User: The target is an SCP orthologue domain-containing protein from Actinomycetes bacteria.

Target sequence: MSNRRRIKVEAGRRALNDWRATDAPDRTTLATAVRYSLEELATRAPGNTVEVRVPPFGVTQCIAGPTHTRGTPPNVVETDADTWLALVTGALTWAQAVDAARVSATGTRSDLGEHLPLWP

Starting antibody Fv, numbered sequentially along each chain: VH: EVKLVESGGGLVKPGGSLKLSCAASGFTFDLYTMSWVRQTPEKRLEWVVSIEVDGKKNYLDSVKGRFTVSRDNARNILYLQMTSLRSEDTAMYFCARTNIRGSPGPFGMKVWGAGTSVTVSS VL: DVLMTQTPLSLPVSLGDQASISCRSSQTLLDSNGNNYLDWFLQKPGQSPKLLIYKASNRASGVPDRFSGSGSGTDFTLKISRVEAEDLGVYYCFQSLHVPYTFGGGTKLEIK

Predicted starting complex, target first:
Amino acid sequence: MSNRRRIKVEAGRRALNDWRATDAPDRTTLATAVRYSLEELATRAPGNTVEVRVPPFGVTQCIAGPTHTRGTPPNVVETDADTWLALVTGALTWAQAVDAARVSATGTRSDLGEHLPLWP
Amino acid sequence: EVKLVESGGGLVKPGGSLKLSCAASGFTFDLYTMSWVRQTPEKRLEWVVSIEVDGKKNYLDSVKGRFTVSRDNARNILYLQMTSLRSEDTAMYFCARTNIRGSPGPFGMKVWGAGTSVTVSS
Amino acid sequence: DVLMTQTPLSLPVSLGDQASISCRSSQTLLDSNGNNYLDWFLQKPGQSPKLLIYKASNRASGVPDRFSGSGSGTDFTLKISRVEAEDLGVYYCFQSLHVPYTFGGGTKLEIK
Repeated sequence: MSNRRRIKVEAGRRALNDWRATDAPDRTTLATAVRYSLEELATRAPGNTVEVRVPPFGVTQCIAGPTHTRGTPPNVVETDADTWLALVTGALTWAQAVDAARVSATGTRSDLGEHLPLWP
Repeated sequence: EVKLVESGGGLVKPGGSLKLSCAASGFTFDLYTMSWVRQTPEKRLEWVVSIEVDGKKNYLDSVKGRFTVSRDNARNILYLQMTSLRSEDTAMYFCARTNIRGSPGPFGMKVWGAGTSVTVSS
Repeated sequence: DVLMTQTPLSLPVSLGDQASISCRSSQTLLDSNGNNYLDWFLQKPGQSPKLLIYKASNRASGVPDRFSGSGSGTDFTLKISRVEAEDLGVYYCFQSLHVPYTFGGGTKLEIK
């Protein structure tokens, strides 16, 4: 996964606003919003400690931390687009998403609560 | 295909009880503030209650203690349990959803059901 | 409770006219972040309310650009630049800043 910013700020913010305000956003809107927010997370919290997956739209690595030790489980967060976008915009807190089983978070360092939301 | 369908209205005597349901489909139900809004026979619109994403509830003062809102996010159903019904509760009851996800309160109520009628009469 | 006063109560128009509807609140609807929590709805006979404007000036999806909302604080206006037959009905303003949230009493837009 690249740390490069490929989505312009204006396009990314428009996709987030459209997702927030559209009953059933189209695939292009979801893809742009997810990828933009994953790029933003990786920019704000650079590192390779946690992998965040939002299939089918994207994946990133983020968060600084100890070098992975052989034999320890990887830190993975996986969720769907609506849940991910709700987390990054503050429509849903990390605790709410975990309690509702909307997020799969495995590994000892897979709690994203300190890094979310990105845009309250 | 975003849809809200209310049910459970009817004729009831003062002091009686009814439970209204609002079945939701076509959207991610648990990400939206949901509300009950009623329209009196005089055509006045009254906001009754809202329940936010985090479970925060606000009620119209005159129904507080008598009405209870709840939501079943697994089944996508909004409920309104009404007790100690009074003649002034007679209205068409609408279920409404905000236009944006995660709104604080019911601003921008974009999606409405067709309503269910409640008549409280001796 | 926040009193929402709409004027006029009835607004007779000819098709193609500009129409202007006022809503005044007894308390400010402007929050500390600069948002005005004032919405406009249109209700046609036998139908549910339809959202036109939210947060004073934002058109809801699918609402024609002949509708515009303006105002801040306690004074708000809905304007229709060229009234069409489909615009006839009762218009309500709604505030969602102060519990209990309250609607205005309605303004009937009707043909002269």

Expert: Every structure and effect described here comes from computational prediction, not from measurement.

User: What does heavy-chain Arg97Tyr/Lys110Arg do?

Expert: Both original residues sit in CDR-H3 and form salt bridges with target Asp23. Predicted affinity falls, so the parent sequence stays. The variant cannot be placed reliably on the target. Losing a positive charge near Asp23 may be responsible, but the two mutations are not separated.

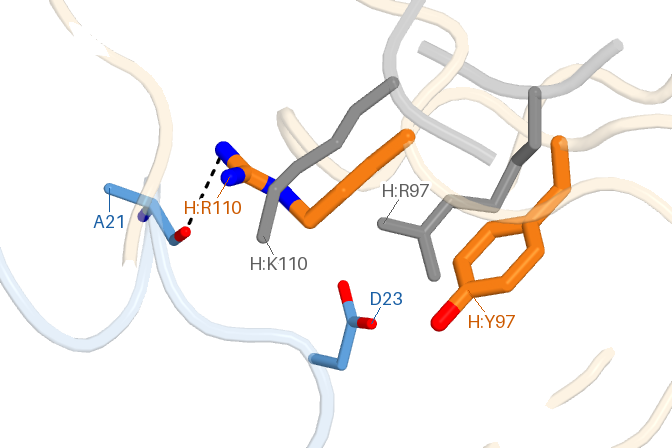
Heavy-chain Arg97Tyr/Lys110Arg near target Ala21 and Asp23, with old side chains gray, new ones orange and target residues blue. Dashes in these pictures mark polar contacts in a single prediction; the discussion ignores those that don't recur across predictions.

User: What about heavy-chain Arg101Tyr?

Expert: This CDR-H3 arginine forms a salt bridge with target Asp82, rests against Trp19 and hydrogen-bonds to the backbones of Trp19 and Thr22. Its own backbone pairs with that of target Arg20. The variant ranks lower, and its binding geometry is uncertain. Tyrosine offers bulk, but probably cannot replace arginine's charge and multiple hydrogen-bond donors.

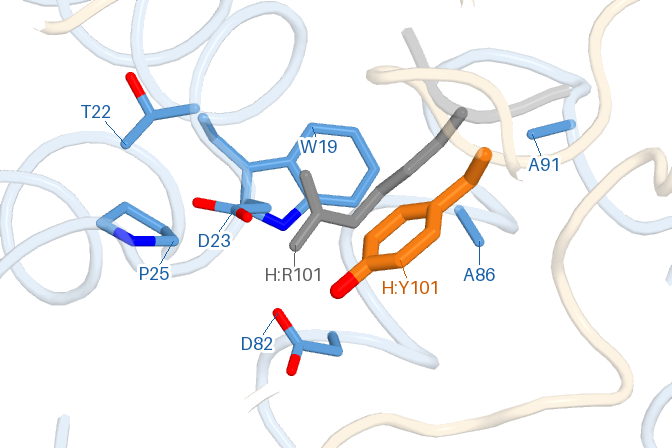
Heavy-chain Arg101Tyr among target Trp19, Thr22 and Asp82.

User: And heavy-chain Tyr32Asn?

Expert: Tyr32, in CDR-H1, only grazes target Thr22 and Asp23. The variant is expected to be a weaker binder and has no dependable modelled arrangement. Those faint contacts do not explain the loss.

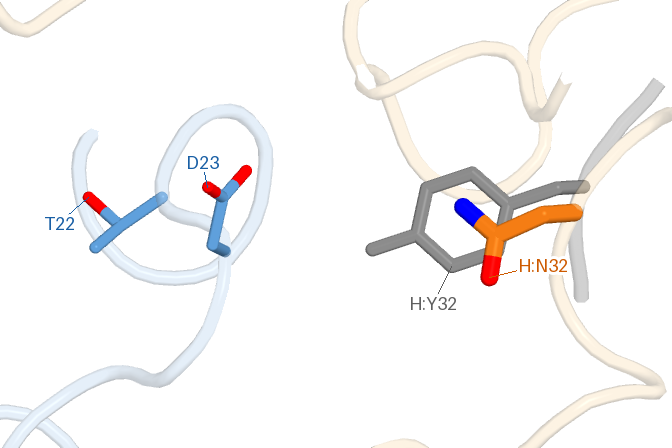
Heavy-chain Tyr32Asn beside target Thr22 and Asp23.

User: How does heavy-chain Asp30Ser fare?

Expert: Asp30, also in CDR-H1, makes a salt bridge with target Arg102. Predicted affinity falls. The new contacts are uncertain, but a small, neutral serine plausibly gives up the charge pair without supplying anything in return.

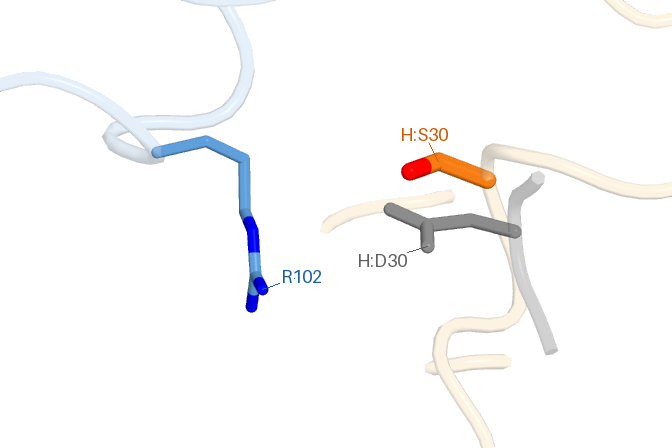
Heavy-chain Asp30Ser next to target Arg102.

User: What happens with heavy-chain Arg101Ser?

Expert: This replaces the arginine linking target Asp82 to Trp19 and Thr22. The variant ranks lower, with no trustworthy placement. Since both a large and a small neutral replacement lose ground, arginine's combination of reach and charge probably matters.

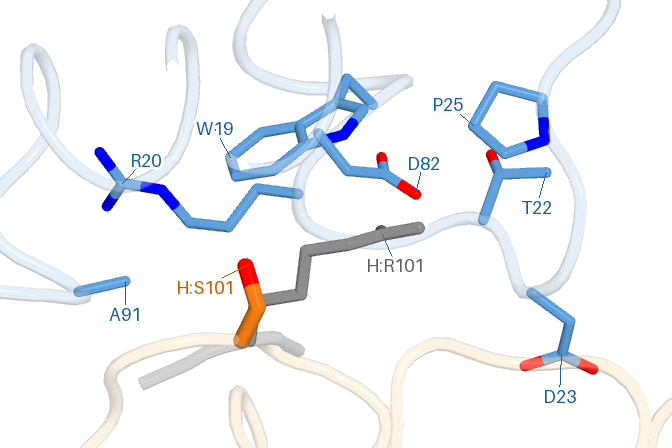
Heavy-chain Arg101Ser, overlaid on the parent's pose, near target Trp19, Arg20, Thr22 and Asp82.

User: What about heavy-chain Gly102Leu?

Expert: This CDR-H3 glycine makes only marginal contact with target Ala91. Predicted affinity rises sharply, and the variant becomes the parent sequence. Leucine lies against target Arg20 and Ala91, likely filling space that glycine leaves empty. The nonpolar stem of an arginine and the methyl group of an alanine both suit such a partner.

The antibody also shifts. Heavy-chain Thr28 gains packing with target Asp82, heavy-chain Ala74 meets target Ala100, and heavy-chain Asn73 makes a backbone hydrogen bond to target Arg102. Heavy-chain Val2 and Arg97 lose their interactions with target Asp23, and heavy-chain Ile100 leaves target Arg20. The gain may partly reflect this rearrangement.

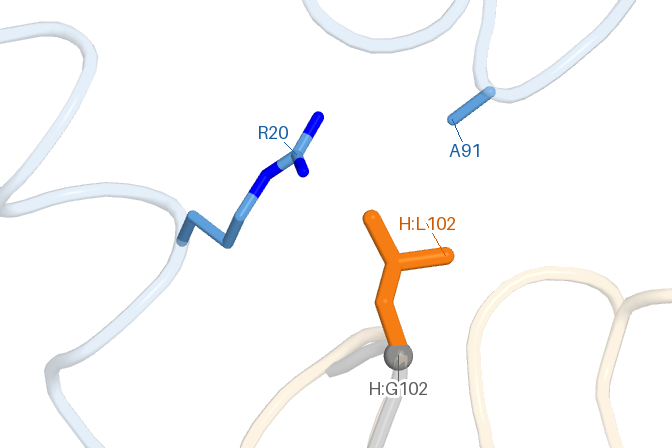
Heavy-chain Gly102Leu near target Arg20 and Ala91, with the earlier binder overlaid on the new pose.

User: What does heavy-chain Leu31Val do on that parent?

Expert: Leu31, in CDR-H1, nestles against target Asp82, Ala86 and Leu92. The variant ranks far lower, and its position on the target is unresolved. In this background, the shorter valine may be unable to span that patch.

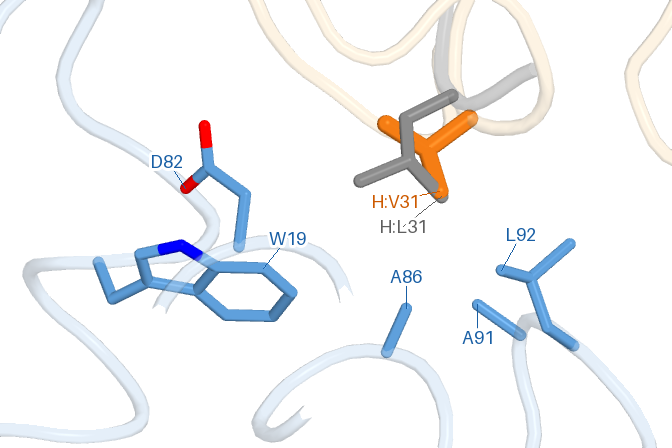
Heavy-chain Leu31Val facing target Asp82, Ala86 and Leu92.

User: And heavy-chain Thr28Asp?

Expert: This CDR-H1 threonine touches target Asp82 and hydrogen-bonds to it. The variant is expected to be a much weaker binder. No reliable complex emerges, but repulsion is a reasonable inference, because the mutation puts a negative charge near target Asp80 and Asp82.

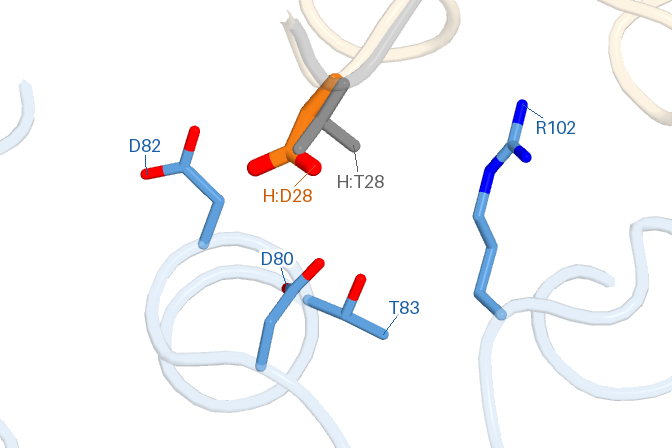
Heavy-chain Thr28Asp, overlaid on the parent's pose, near target Asp80, Asp82, Thr83 and Arg102.

User: How about heavy-chain Lys110Met?

Expert: Lys110 lies against target Asp23 and forms a salt bridge with it. Predicted affinity falls. Methionine hardly reaches Asp23, and light-chain Ser61 loses its hydrogen bond to that residue, although heavy-chain Arg97 regains its salt bridge there. Methionine is similarly long and flexible, so the missing charge is the likely cause.

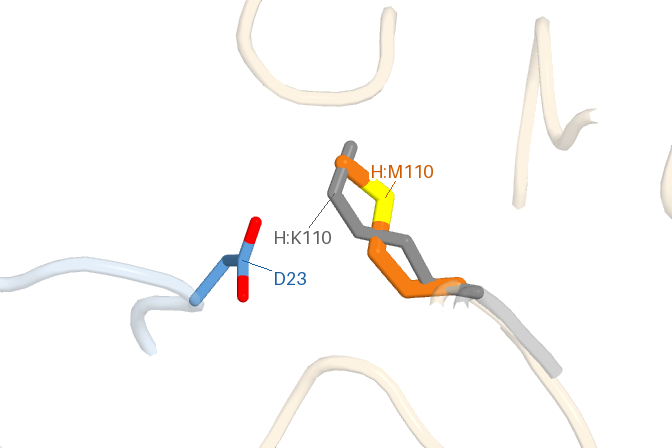
Heavy-chain Lys110Met beside target Asp23.

User: What does heavy-chain Asp30Ile do?

Expert: In the parent sequence, Asp30 both touches target Arg102 and pairs with its charge. The variant ranks higher and is carried forward. Isoleucine settles against target Leu92. Heavy-chain Arg97 recovers its salt bridge with target Asp23, while heavy-chain Arg101 gains a hydrogen bond to that residue's backbone and loses contact with target Pro25. Heavy-chain Asn73 and Asn76 lose their hydrogen bonds to target Arg102.

Hydrophobic contact with Leu92 seems to repay the lost polar interactions, which serine presumably could not do in the starting background.

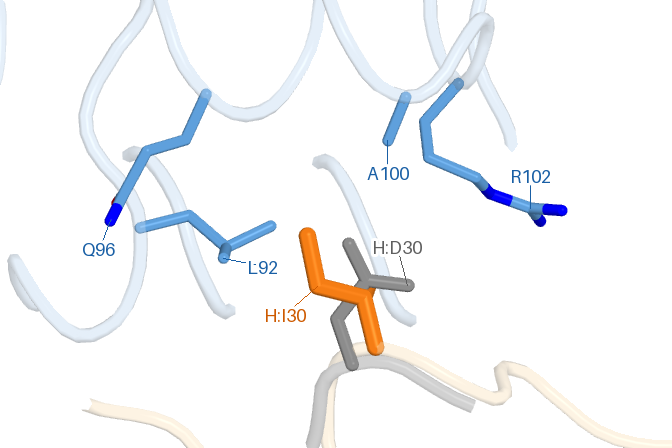
Heavy-chain Asp30Ile among target Leu92, Gln96, Ala100 and Arg102.

User: What about heavy-chain Arg97Leu/Arg101Phe?

Expert: Arg97 pairs with target Asp23. Arg101 pairs with target Asp82, lies against it and Trp19, and hydrogen-bonds to the backbones of Trp19, Thr22 and Asp23. Predicted affinity falls steeply, leaving no credible binding geometry. Nonpolar side chains probably cannot sustain this polar network, though the loss cannot be divided between the mutations.

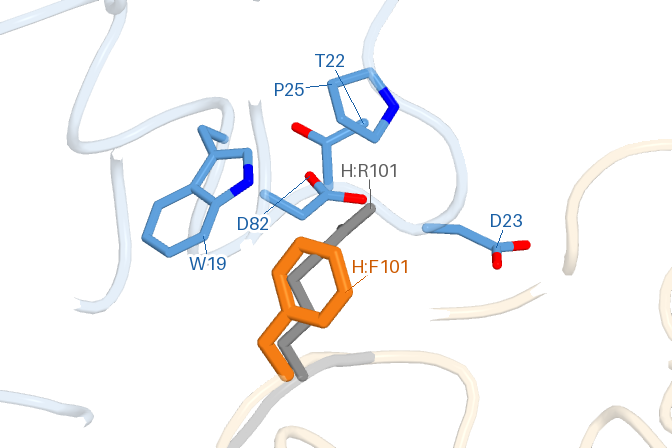
Heavy-chain Arg101Phe near target Trp19, Thr22, Asp23, Pro25 and Asp82.

User: And heavy-chain Ile30Thr?

Expert: Ile30 rests on target Leu92. The variant is expected to be a weaker binder. Threonine still touches Leu92, but heavy-chain Arg97 and Arg101 lose their bonds to target Asp23. Meanwhile, Arg101 regains target Pro25, and light-chain Ser61 hydrogen-bonds to Asp23 again. Threonine branches like isoleucine but is smaller and more polar, so it likely makes a poorer partner for leucine.

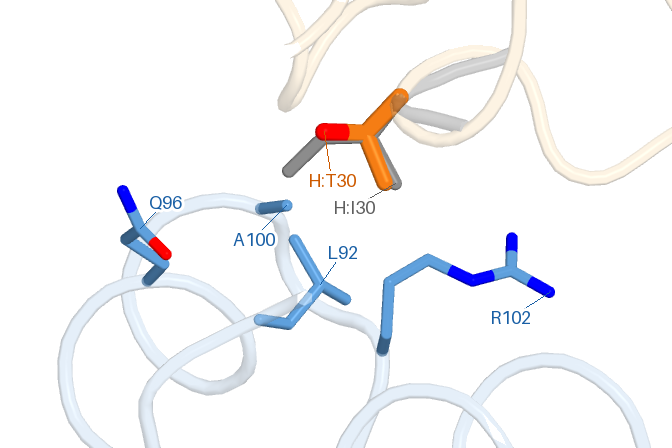
Heavy-chain Ile30Thr among target Leu92, Gln96, Ala100 and Arg102.

User: How does heavy-chain Leu31Gln fare?

Expert: Leu31 still contacts target Asp82, Ala86 and Leu92. The variant ranks far lower and cannot be positioned with confidence. Glutamine has enough length, but its polar amide probably suits the nonpolar Ala86 and Leu92 surface poorly.

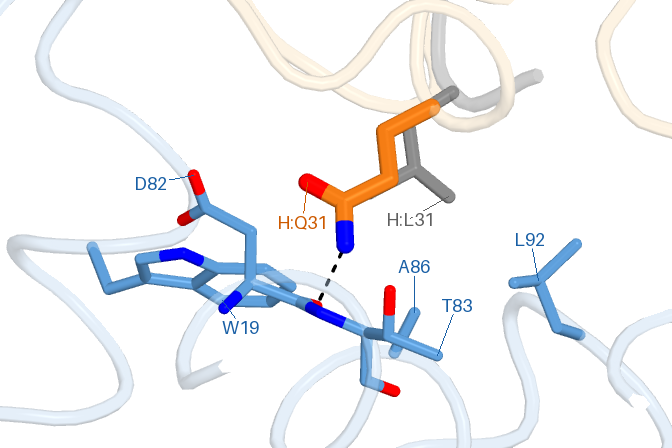
Heavy-chain Leu31Gln facing target Asp82, Ala86 and Leu92.

User: What happens with heavy-chain Leu31Val/Val53Tyr?

Expert: Leu31 covers target Asp82, Ala86 and Leu92, while Val53, in CDR-H2, just brushes target Ala91. Predicted affinity rises, and both mutations enter the parent sequence. Val31 keeps only the Asp82 contact, and Tyr53 presses against Ala91. Heavy-chain Thr28 switches its hydrogen bond from target Asp82 to Asp80. Heavy-chain Ile30 and Arg101 gain contacts with target Arg102 and Pro25, respectively, and heavy-chain Arg97 loses its salt bridge.

Leu31Val alone ranks far lower on an earlier parent, so context appears to matter. The larger ring at position 53 may compensate for the smaller residue at 31. However, Val53Tyr is not tested alone, and position 30 also differs between those parents.

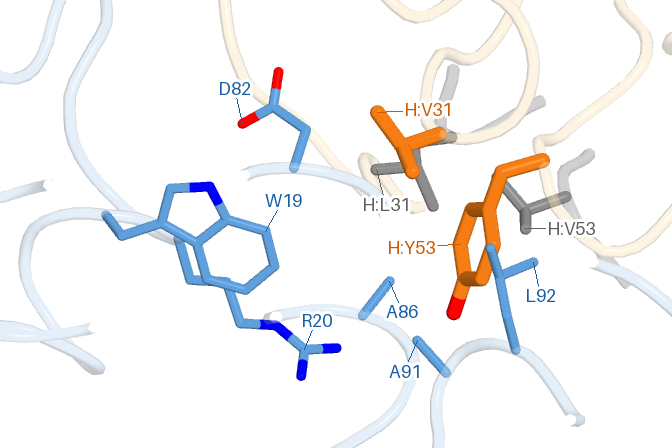
Heavy-chain Leu31Val/Val53Tyr near target Asp82, Ala86, Ala91 and Leu92.

User: And heavy-chain Tyr53Phe?

Expert: Tyr53 sits against target Ala91. Predicted affinity is essentially unchanged, and the parent sequence keeps tyrosine. Phenylalanine makes the same contact, suggesting that the ring does the packing and the hydroxyl adds little.

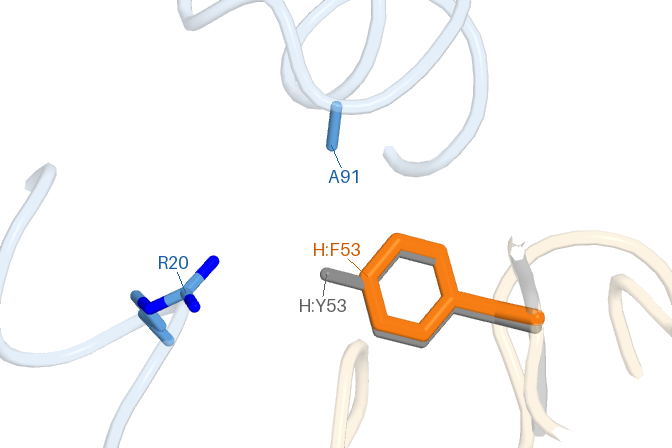
Heavy-chain Tyr53Phe beside target Arg20 and Ala91.

User: Which design ranks highest overall?

Expert: The design carrying heavy-chain Asp30Ile/Leu31Val/Val53Tyr/Gly102Leu does. It has a confidently modelled interface and is expected to be a much stronger binder than the starting antibody.

Its sequence: VH: EVKLVESGGGLVKPGGSLKLSCAASGFTFIVYTMSWVRQTPEKRLEWVVSIEYDGKKNYLDSVKGRFTVSRDNARNILYLQMTSLRSEDTAMYFCARTNIRLSPGPFGMKVWGAGTSVTVSS VL: DVLMTQTPLSLPVSLGDQASISCRSSQTLLDSNGNNYLDWFLQKPGQSPKLLIYKASNRASGVPDRFSGSGSGTDFTLKISRVEAEDLGVYYCFQSLHVPYTFGGGTKLEIK

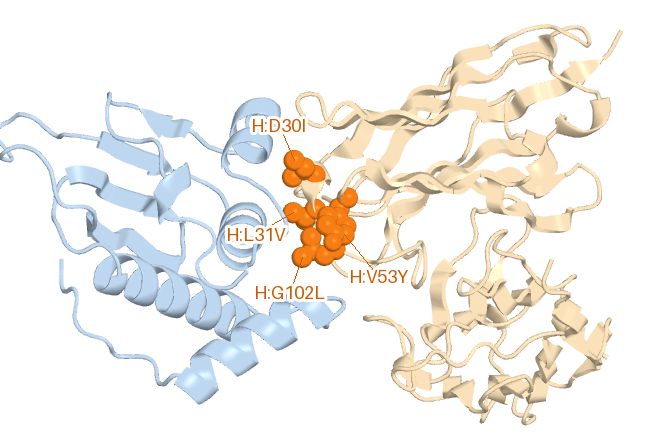
The whole final complex, with the target pale blue, the binder pale orange and side chains that differ from the start as orange spheres.

User: What does this target want from a binder?

Expert: The predictions favor positive charges facing the target's aspartates. Heavy-chain Arg101 pairs with target Asp82 while lying against Trp19 and Pro25, and heavy-chain Lys110 pairs with target Asp23. Neutral hydrogen-bonding residues accompany them: heavy-chain Thr28 at target Asp80, and light-chain Ser61, in CDR-L2, at target Asp23.

Around these, the predictions favor nonpolar packing from the heavy chain: leucine at 102 against target Trp19, Arg20 and Ala91, and isoleucine at 30 against target Leu92, even at the cost of a salt bridge. Heavy-chain position 31 suits leucine, or valine when accompanied by Ile30 and an aromatic ring at 53.

On the heavy chain, they disfavor removing the charge at 101 or 110, adding a negative charge at 28, putting small polar residues at 30 or glutamine at 31, and replacing Tyr32 with asparagine.